The target was an HTH cro/C1-type domain-containing protein from Eubacteriales.

Target sequence: MLREIVDELTSIRIKNKITMDELSLRSGVSQKHISNIENHRATPTIETLNKIANGLGVDIQLKISNHIPRNQKEVV

Starting antibody Fv, numbered sequentially along each chain: VH: QVQLQQWGAGLLKPSETLSLTCAVYGVSFSGNDYYWIRQPPGKGLEWIGEISKSGIITYNPSLKSRVTISVDTSKNQFSLKLSSVTAADTAVYYCARESIRIIRMRLVVEIIWGQGTMVTVSS VL: DIQMTQSPSSLSASVGDRVTITCRASQSVLFLLNWYQQKPGKAPKLLIYAASSLESGVPSRFSGSGSGTDFTLTISSLQPEDFATYYCQQSLREPYTFGQGTKLEIK

Predicted starting complex, target first:
Amino acid sequence: MLREIVDELTSIRIKNKITMDELSLRSGVSQKHISNIENHRATPTIETLNKIANGLGVDIQLKISNHIPRNQKEVV
Amino acid sequence: QVQLQQWGAGLLKPSETLSLTCAVYGVSFSGNDYYWIRQPPGKGLEWIGEISKSGIITYNPSLKSRVTISVDTSKNQFSLKLSSVTAADTAVYYCARESIRIIRMRLVVEIIWGQGTMVTVSS
Amino acid sequence: DIQMTQSPSSLSASVGDRVTITCRASQSVLFLLNWYQQKPGKAPKLLIYAASSLESGVPSRFSGSGSGTDFTLTISSLQPEDFATYYCQQSLREPYTFGQGTKLEIK
Repeated sequence: MLREIVDELTSIRIKNKITMDELSLRSGVSQKHISNIENHRATPTIETLNKIANGLGVDIQLKISNHIPRNQKEVV
Repeated sequence: QVQLQQWGAGLLKPSETLSLTCAVYGVSFSGNDYYWIRQPPGKGLEWIGEISKSGIITYNPSLKSRVTISVDTSKNQFSLKLSSVTAADTAVYYCARESIRIIRMRLVVEIIWGQGTMVTVSS
Repeated sequence: DIQMTQSPSSLSASVGDRVTITCRASQSVLFLLNWYQQKPGKAPKLLIYAASSLESGVPSRFSGSGSGTDFTLTISSLQPEDFATYYCQQSLREPYTFGQGTKLEIK
């Protein structure tokens, strides 16, 4: 199932003409790590997979909390 | 409506080759994953192998030396062969179709199973 | 191989009861866990995929939760048609292993 989810995300990236560098900027995931994930050389964490999906505008409804920005929480 | 129908010989002697076929109706055959799963009587489920939507075929290591999965895209069919059967291969055999899509920015998974084929390996 | 262990192996409950079944993986499977219902003489039916996503046409009394190694299937108000055997399956890494099953009997 993971390979198919990753392949669907990759297809969305390519069809929308989004480069790995642009996805890296959107997601906060390094271009090298995106490349390794897309080519099935690395298994992403739930957090990483969610970051990539959100960078493509996809909500895959992973049951993890997104990190609340540290500066917002720690100042209070 | 998606429907899987499976067939093949249900009674085998030891050392024979099990051969089952699964046909897919009501949907496009391409772009999906296709599985074989078995269930010994009164026992749990065992994944045998798959053909992925990219055409990659993989097998359970426990069966890899005896199992072959093949596809006939012109007939929307895929098949299982299991060689050198023994009584331990007695089970209900199921085919399945897995569709994984992102639709309206959401993950959608559908898994549809065939009706099952009881395969008995006599002594 | 990733081992999947279900608990309990069997249980009896009454119509209207809340039922909980657990599944534990020998290593993390992320969120990639399916739940199936199987009635006697029938093929398994997908209830839940990706730990918590309800399959189309499945009643809302079924819910799933968990991630990593520990997962739960819950039936909020048991119905007579819910007596069956329930299986979890990890879908992270081949071979895609199943739990041993949980037989649910209606009192």

All structures and outcomes were computed rather than measured, with each substitution's effect inferred from the predicted interface.

## VL L32P

VL L32, in CDR-L1, lay against target M1 and L2. Proline here was predicted to be severely deleterious, and the starting design remained the baseline. The mutant could not be placed reliably on the target. Proline may have removed a nonpolar contact, distorted the loop, or both.

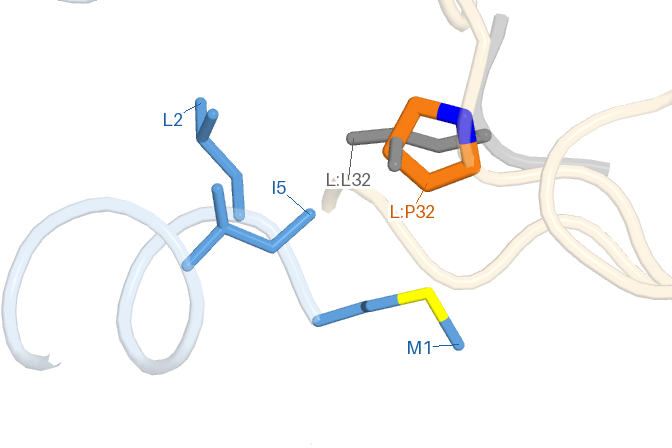
VL L32P, overlaid on the earlier pose near target M1, L2 and I5, with the old side chain gray, the new one orange and target residues blue. Throughout, dashed lines are the polar contacts of just the one model drawn; the text counts only contacts that most of the models share.

## VH M105R

In CDR-H3, VH M105 touched target G57 and formed a backbone-to-backbone hydrogen bond with target D59. The arginine mutant was predicted to bind more tightly and became the baseline. Both contacts persisted. Positive charge near the acidic D59 may have helped, although no salt bridge appeared.

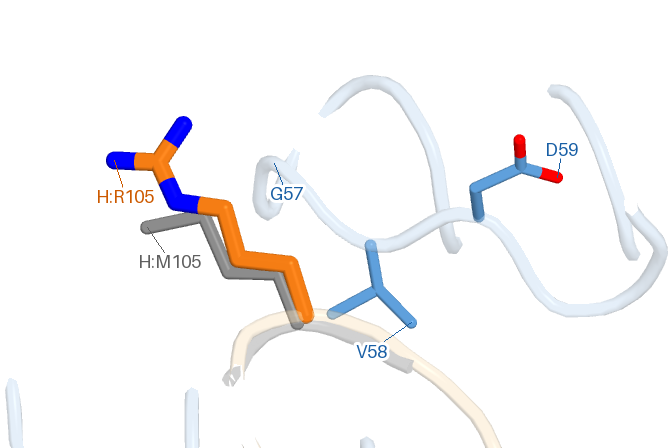
VH M105R beside target G57, V58 and D59.

## VL F31Y

VL F31, in CDR-L1, rested against target I5, L49, I60 and Q61. Tyrosine scored below the baseline and was dropped. Its ring kept target L49 but exchanged the other partners for I46 and L62. The added hydroxyl probably suited this largely nonpolar patch poorly.

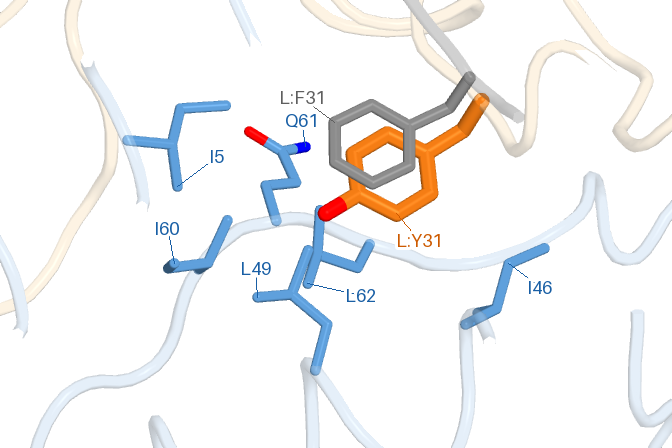
VL F31Y among target I5, I46, L49, I60, Q61 and L62.

## VH K53R and E98F

Two substitutions came together. VH K53, in CDR-H2, formed a salt bridge with target E8, while VH E98, in CDR-H3, sat near the like-charged target E4. The pair was predicted to be beneficial, and both were carried forward.

VH R53 kept the salt bridge and also lay against target E4 and E8, whereas VH F98 found no lasting partner. VH R106 gained contact with target Q61, including a hydrogen bond. Broader contact by arginine and relief of repulsion were both plausible, but neither substitution was tested alone.

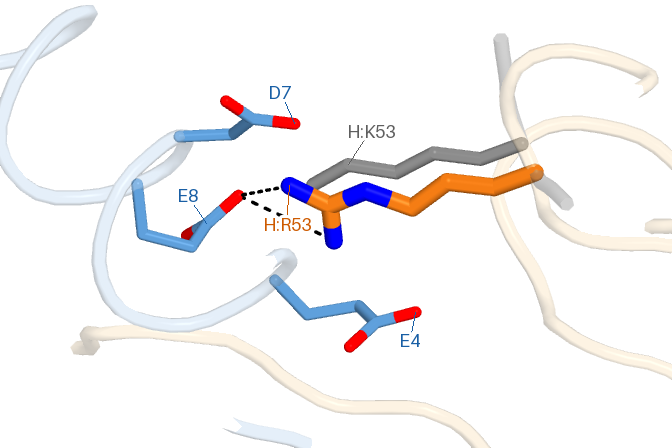
VH K53R beside target E4, D7 and E8.

## VH R106F

VH R106, in CDR-H3, now leaned on target Q61 and hydrogen-bonded to it. Phenylalanine was predicted to be very harmful and was rejected. The ring made no persistent contact, and the binder moved, parting VH R105 from target G57 and bringing VH D33 near the like-charged target D7. The cost may have reflected this wider rearrangement more than the lost hydrogen bond.

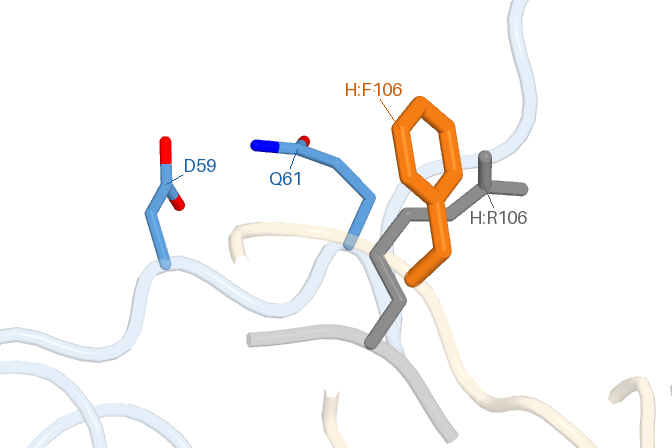
VH R106F near target D59 and Q61.

## VL Y96F

VL Y96, in CDR-L3, hydrogen-bonded to the backbone of target M1. Removing its hydroxyl was predicted to be neutral, and the baseline stood. Phenylalanine only grazed M1, and a salt bridge between VL E94 and target R3 disappeared, while VL F31 gained target I46. The lost polar contacts apparently contributed little or were offset.

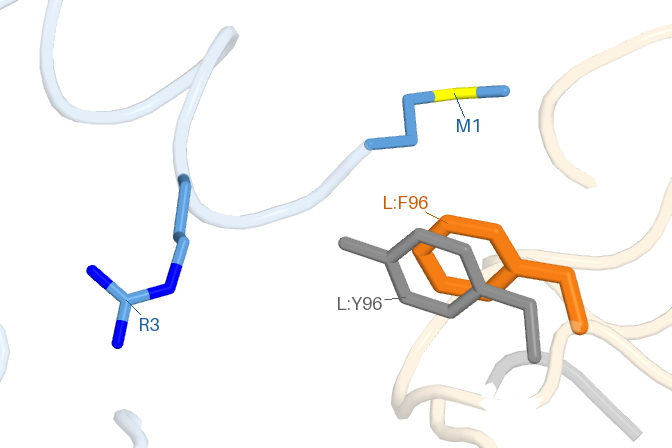
VL Y96F near target M1 and R3.

## VH R101P

VH R101, in CDR-H3, only brushed target E8. The proline mutant scored far below the baseline and was discarded. Proline had no stable contact, the binder settled differently, and neighboring VH I102 lost its backbone hydrogen bond to E8. Proline's constrained backbone probably disturbed the loop that positioned this neighbor.

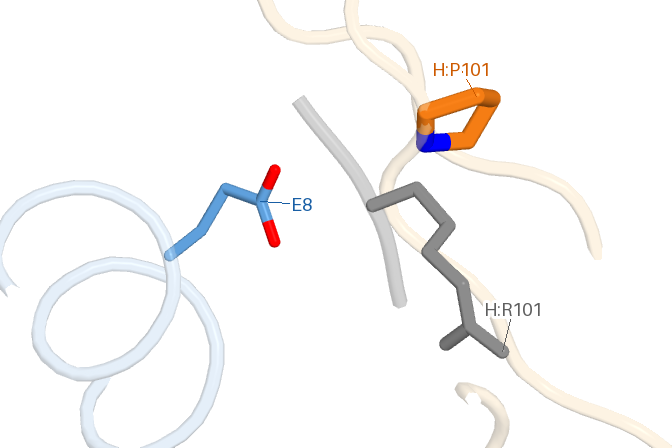
VH R101P near target E8.

## VH D33Y

VH D33, in CDR-H1, lay against target E4 despite their shared negative charge. Tyrosine was predicted to be strongly deleterious, so aspartate stayed. The ring still touched E4 and added a hydrogen bond to target D7. However, VH R53 lost its packing against target E4 and E8, and VH I102 lost its backbone bond to E8. The extra bulk seemingly disrupted more valuable contacts than it made.

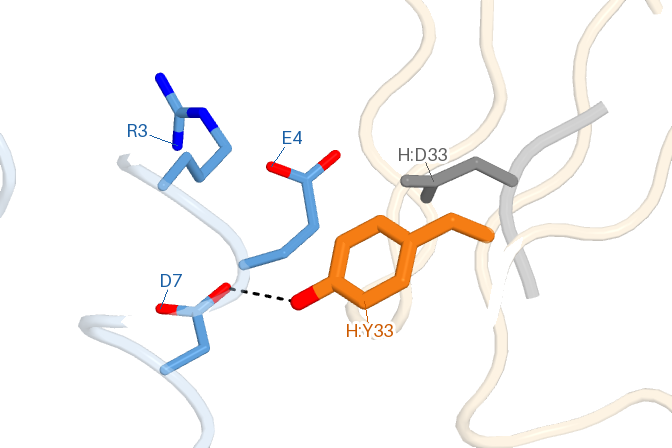
VH D33Y beside target R3, E4 and D7.

## VH R53V

VH R53 lay along target E4 and E8, forming a salt bridge with the latter. With valine, the binder was predicted to bind more weakly, and arginine was retained. Valine made no lasting contact, presumably because a short, uncharged side chain could neither reach nor complement these glutamates.

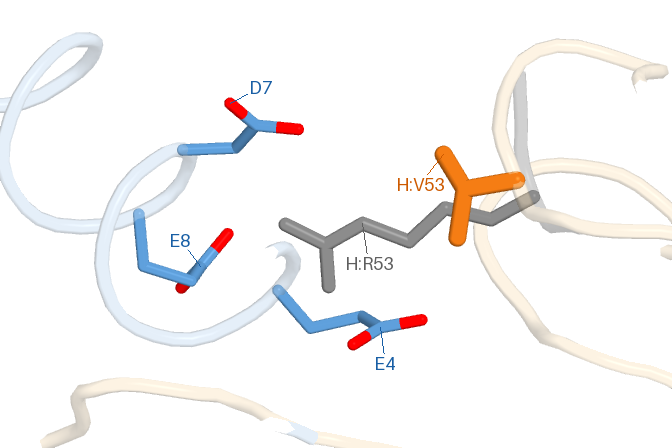
VH R53V near target E4, D7 and E8.

## VH I102T

VH I102, in CDR-H3, nestled among target E8, L9, I12 and V58, with a backbone hydrogen bond to E8. Threonine was predicted to be highly harmful and was not kept. It preserved that bond, added another to E8 and still touched I12 and V58, but lost L9. The new polar bond apparently could not replace isoleucine's nonpolar fit.

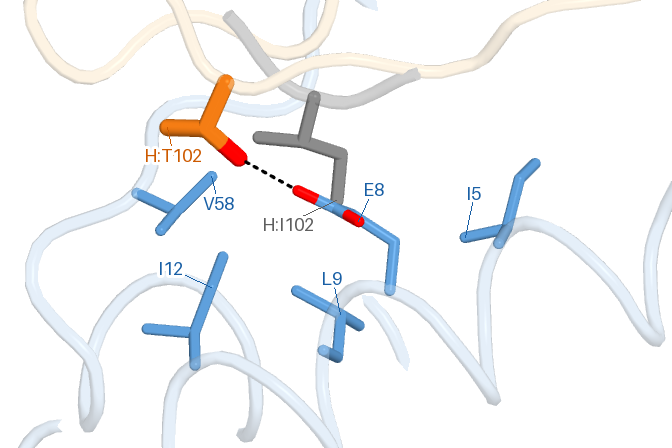
VH I102T among target I5, E8, L9, I12 and V58.

## VH I103K

The next CDR-H3 residue, VH I103, had no consistent target partner. Lysine was predicted to be harmless but no improvement, leaving the baseline unchanged. It too stayed clear of the target, which probably explained the tolerance. VH R106 lost its contacts with target Q61, suggesting that these were dispensable.

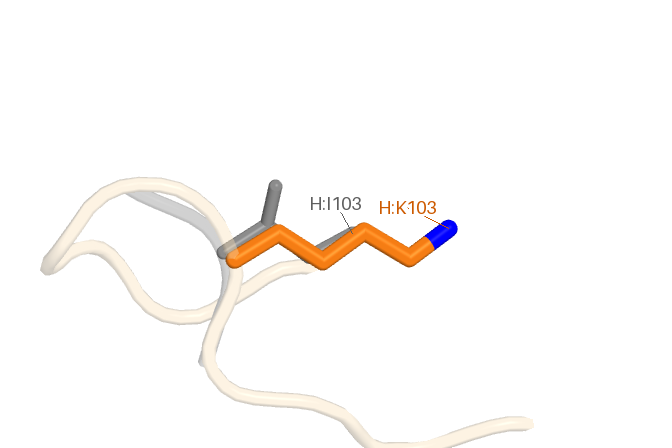
VH I103K, with no target residue close enough to be drawn.

## VH R53E

This substitution reversed the charge of VH R53, the salt-bridge partner of target E8 and a neighbor of target E4. The mutant was predicted to bind much more weakly and was set aside. Glutamate lost those contacts and sat near the acidic target D7. Valine had merely removed the attraction, so added repulsion plausibly explained the larger penalty here.

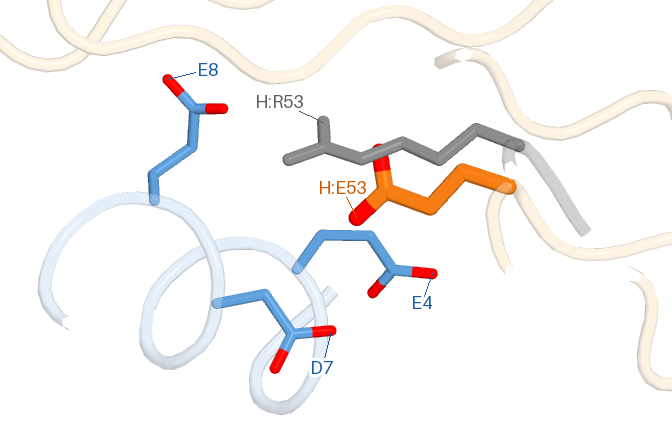
VH R53E near target E4, D7 and E8.

## VL S91M

VL S91, in CDR-L3, touched target M1 and shared a backbone-to-backbone hydrogen bond with it. Methionine was predicted to be helpful, and this mutant became the baseline. Both interactions survived. Elsewhere, VL F31 gained target I46 and Q61 while releasing L62, and VH R106 left Q61. The longer, nonpolar side chain may have enclosed target M1 better.

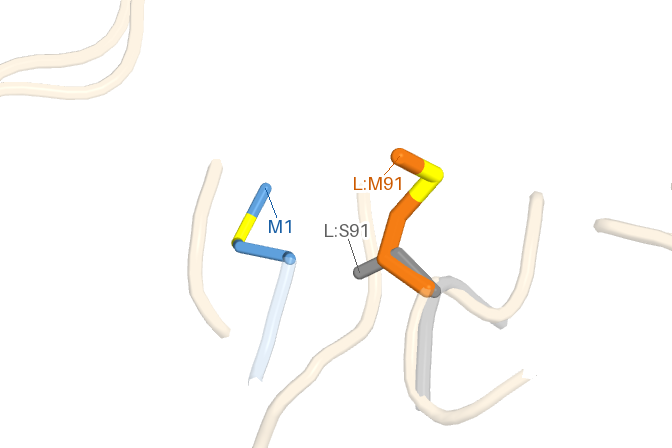
VL S91M beside target M1.

## VL F31L

VL F31 now spanned target I5, I46, L49, I60 and Q61. Leucine scored below the baseline, so phenylalanine remained. The smaller side chain reached only target I46 and L62. Like tyrosine, it lost I5, I60 and Q61, suggesting that the patch favored a plain aromatic ring.

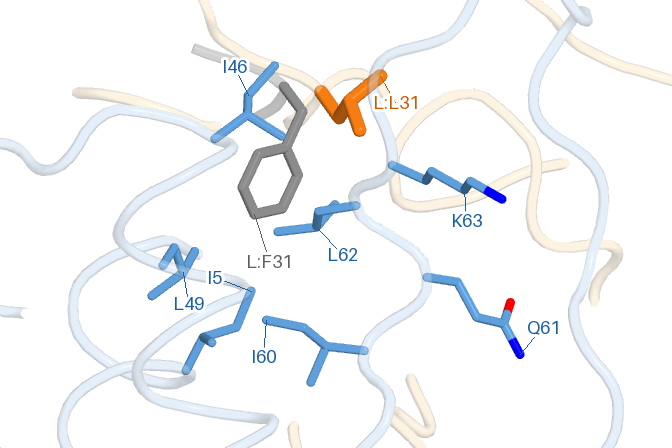
VL F31L near target I5, I46, L49, I60, Q61, L62 and K63.

## VL L92F

VL L92, in CDR-L3, rested on target L2. Phenylalanine was predicted to be neutral and was not adopted. It kept L2 and extended to target T43, while VL L30 also met L2. The site seemed to have room for a larger nonpolar group without rewarding it.

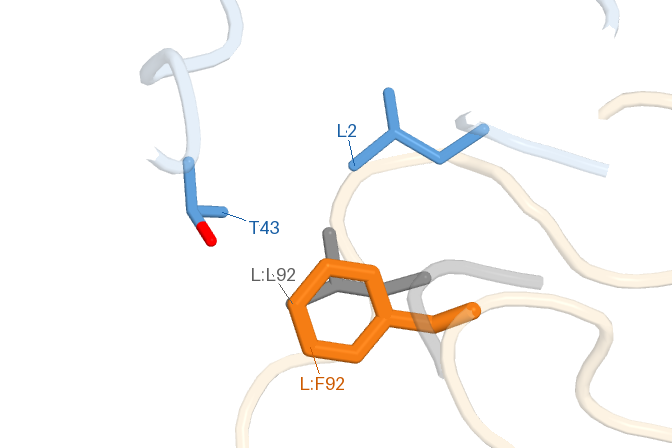
VL L92F beside target L2 and T43.

## VH I100K and L107M

Both positions lay in CDR-H3, where VH I100 touched target M1 and E4, and VH L107 touched target I5 and I60. The double mutant scored far below the baseline, and neither substitution was kept. No dependable binding mode emerged. A charge beside target M1 or a more flexible side chain against I5 and I60 could have been responsible, but their effects could not be separated.

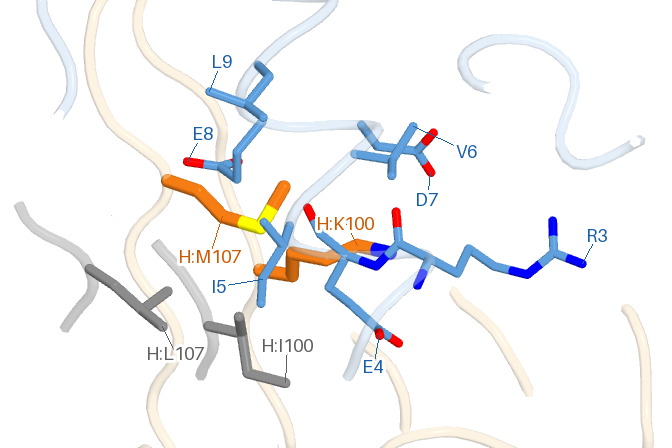
VH I100K and L107M, overlaid on the earlier pose near target R3, E4, I5, V6, D7, E8 and L9.

## VH I102L

VH I102, seated against target E8, L9, I12 and V58, was exchanged for its isomer. Leucine was predicted to be markedly deleterious, and the baseline held. It retained the other contacts, including the backbone bond to E8, but lost V58. VH R105 also lost its backbone bond to target D59, and both VH L107 and VL F31 left target I60. Together with the threonine result, this suggested a need for both isoleucine's shape and its nonpolar bulk.

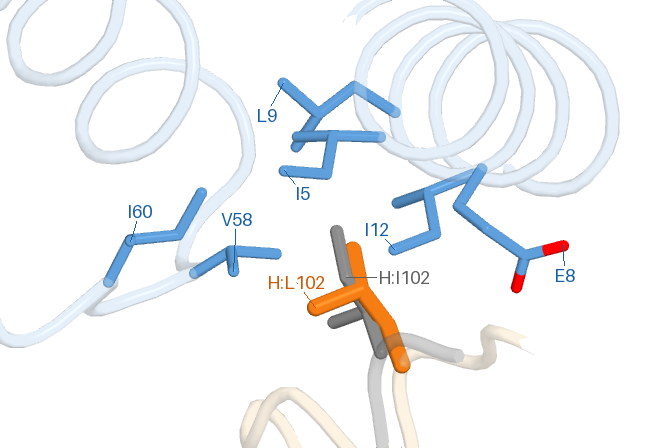
VH I102L among target I5, E8, L9, I12, V58 and I60.

## VH I56T

VH I56, in CDR-H2, made no sustained contact with the target. Threonine scored about level with the baseline and was not carried forward. It found no partner either, consistent with a position outside the interface.

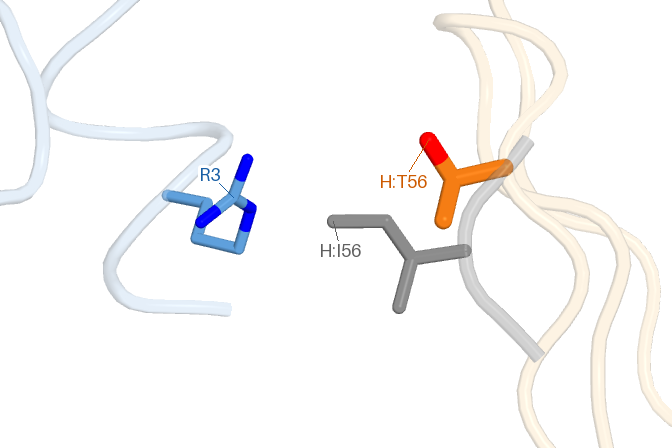
VH I56T near target R3.

## What the predictions favored

The best design carried VH K53R, E98F and M105R together with VL S91M. It scored far above the starting design, and its interface was predicted with confidence.

Final sequence: VH: QVQLQQWGAGLLKPSETLSLTCAVYGVSFSGNDYYWIRQPPGKGLEWIGEISRSGIITYNPSLKSRVTISVDTSKNQFSLKLSSVTAADTAVYYCARFSIRIIRRRLVVEIIWGQGTMVTVSS VL: DIQMTQSPSSLSASVGDRVTITCRASQSVLFLLNWYQQKPGKAPKLLIYAASSLESGVPSRFSGSGSGTDFTLTISSLQPEDFATYYCQQMLREPYTFGQGTKLEIK

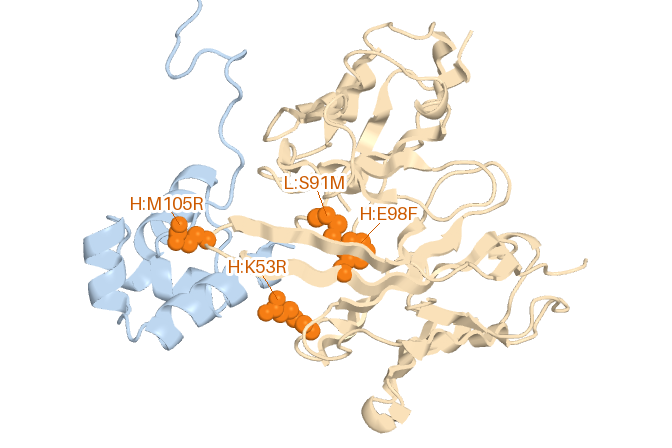
The final complex, with the target pale blue, the binder pale orange and side chains that differ from the start shown as orange spheres.

The predictions favored closely fitted nonpolar side chains: isoleucine at VH 102 against target L9, I12 and V58, and phenylalanine at VL 31 across target I5, I46, L49 and I60. Target M1 was best surrounded by nonpolar groups, including VL L32 and M91. VH I100 beside target M1 and VH L107 against target I5 and I60 also appeared worth preserving, although they were tested only together.

Arginine was favored at VH 53, facing the acidic target E4 and E8, and at VH 105, where the backbone paired with target D59. VH 56 and 103 and VL 92 and 96 tolerated the substitutions tried.

The predictions argued against proline at VL 32 or VH 101, the aromatic rings tried at VH 33 and 106, negative charge at VH 53, and even conservative changes at VH 102 or VL 31. An added hydrogen bond did not compensate for disturbed packing.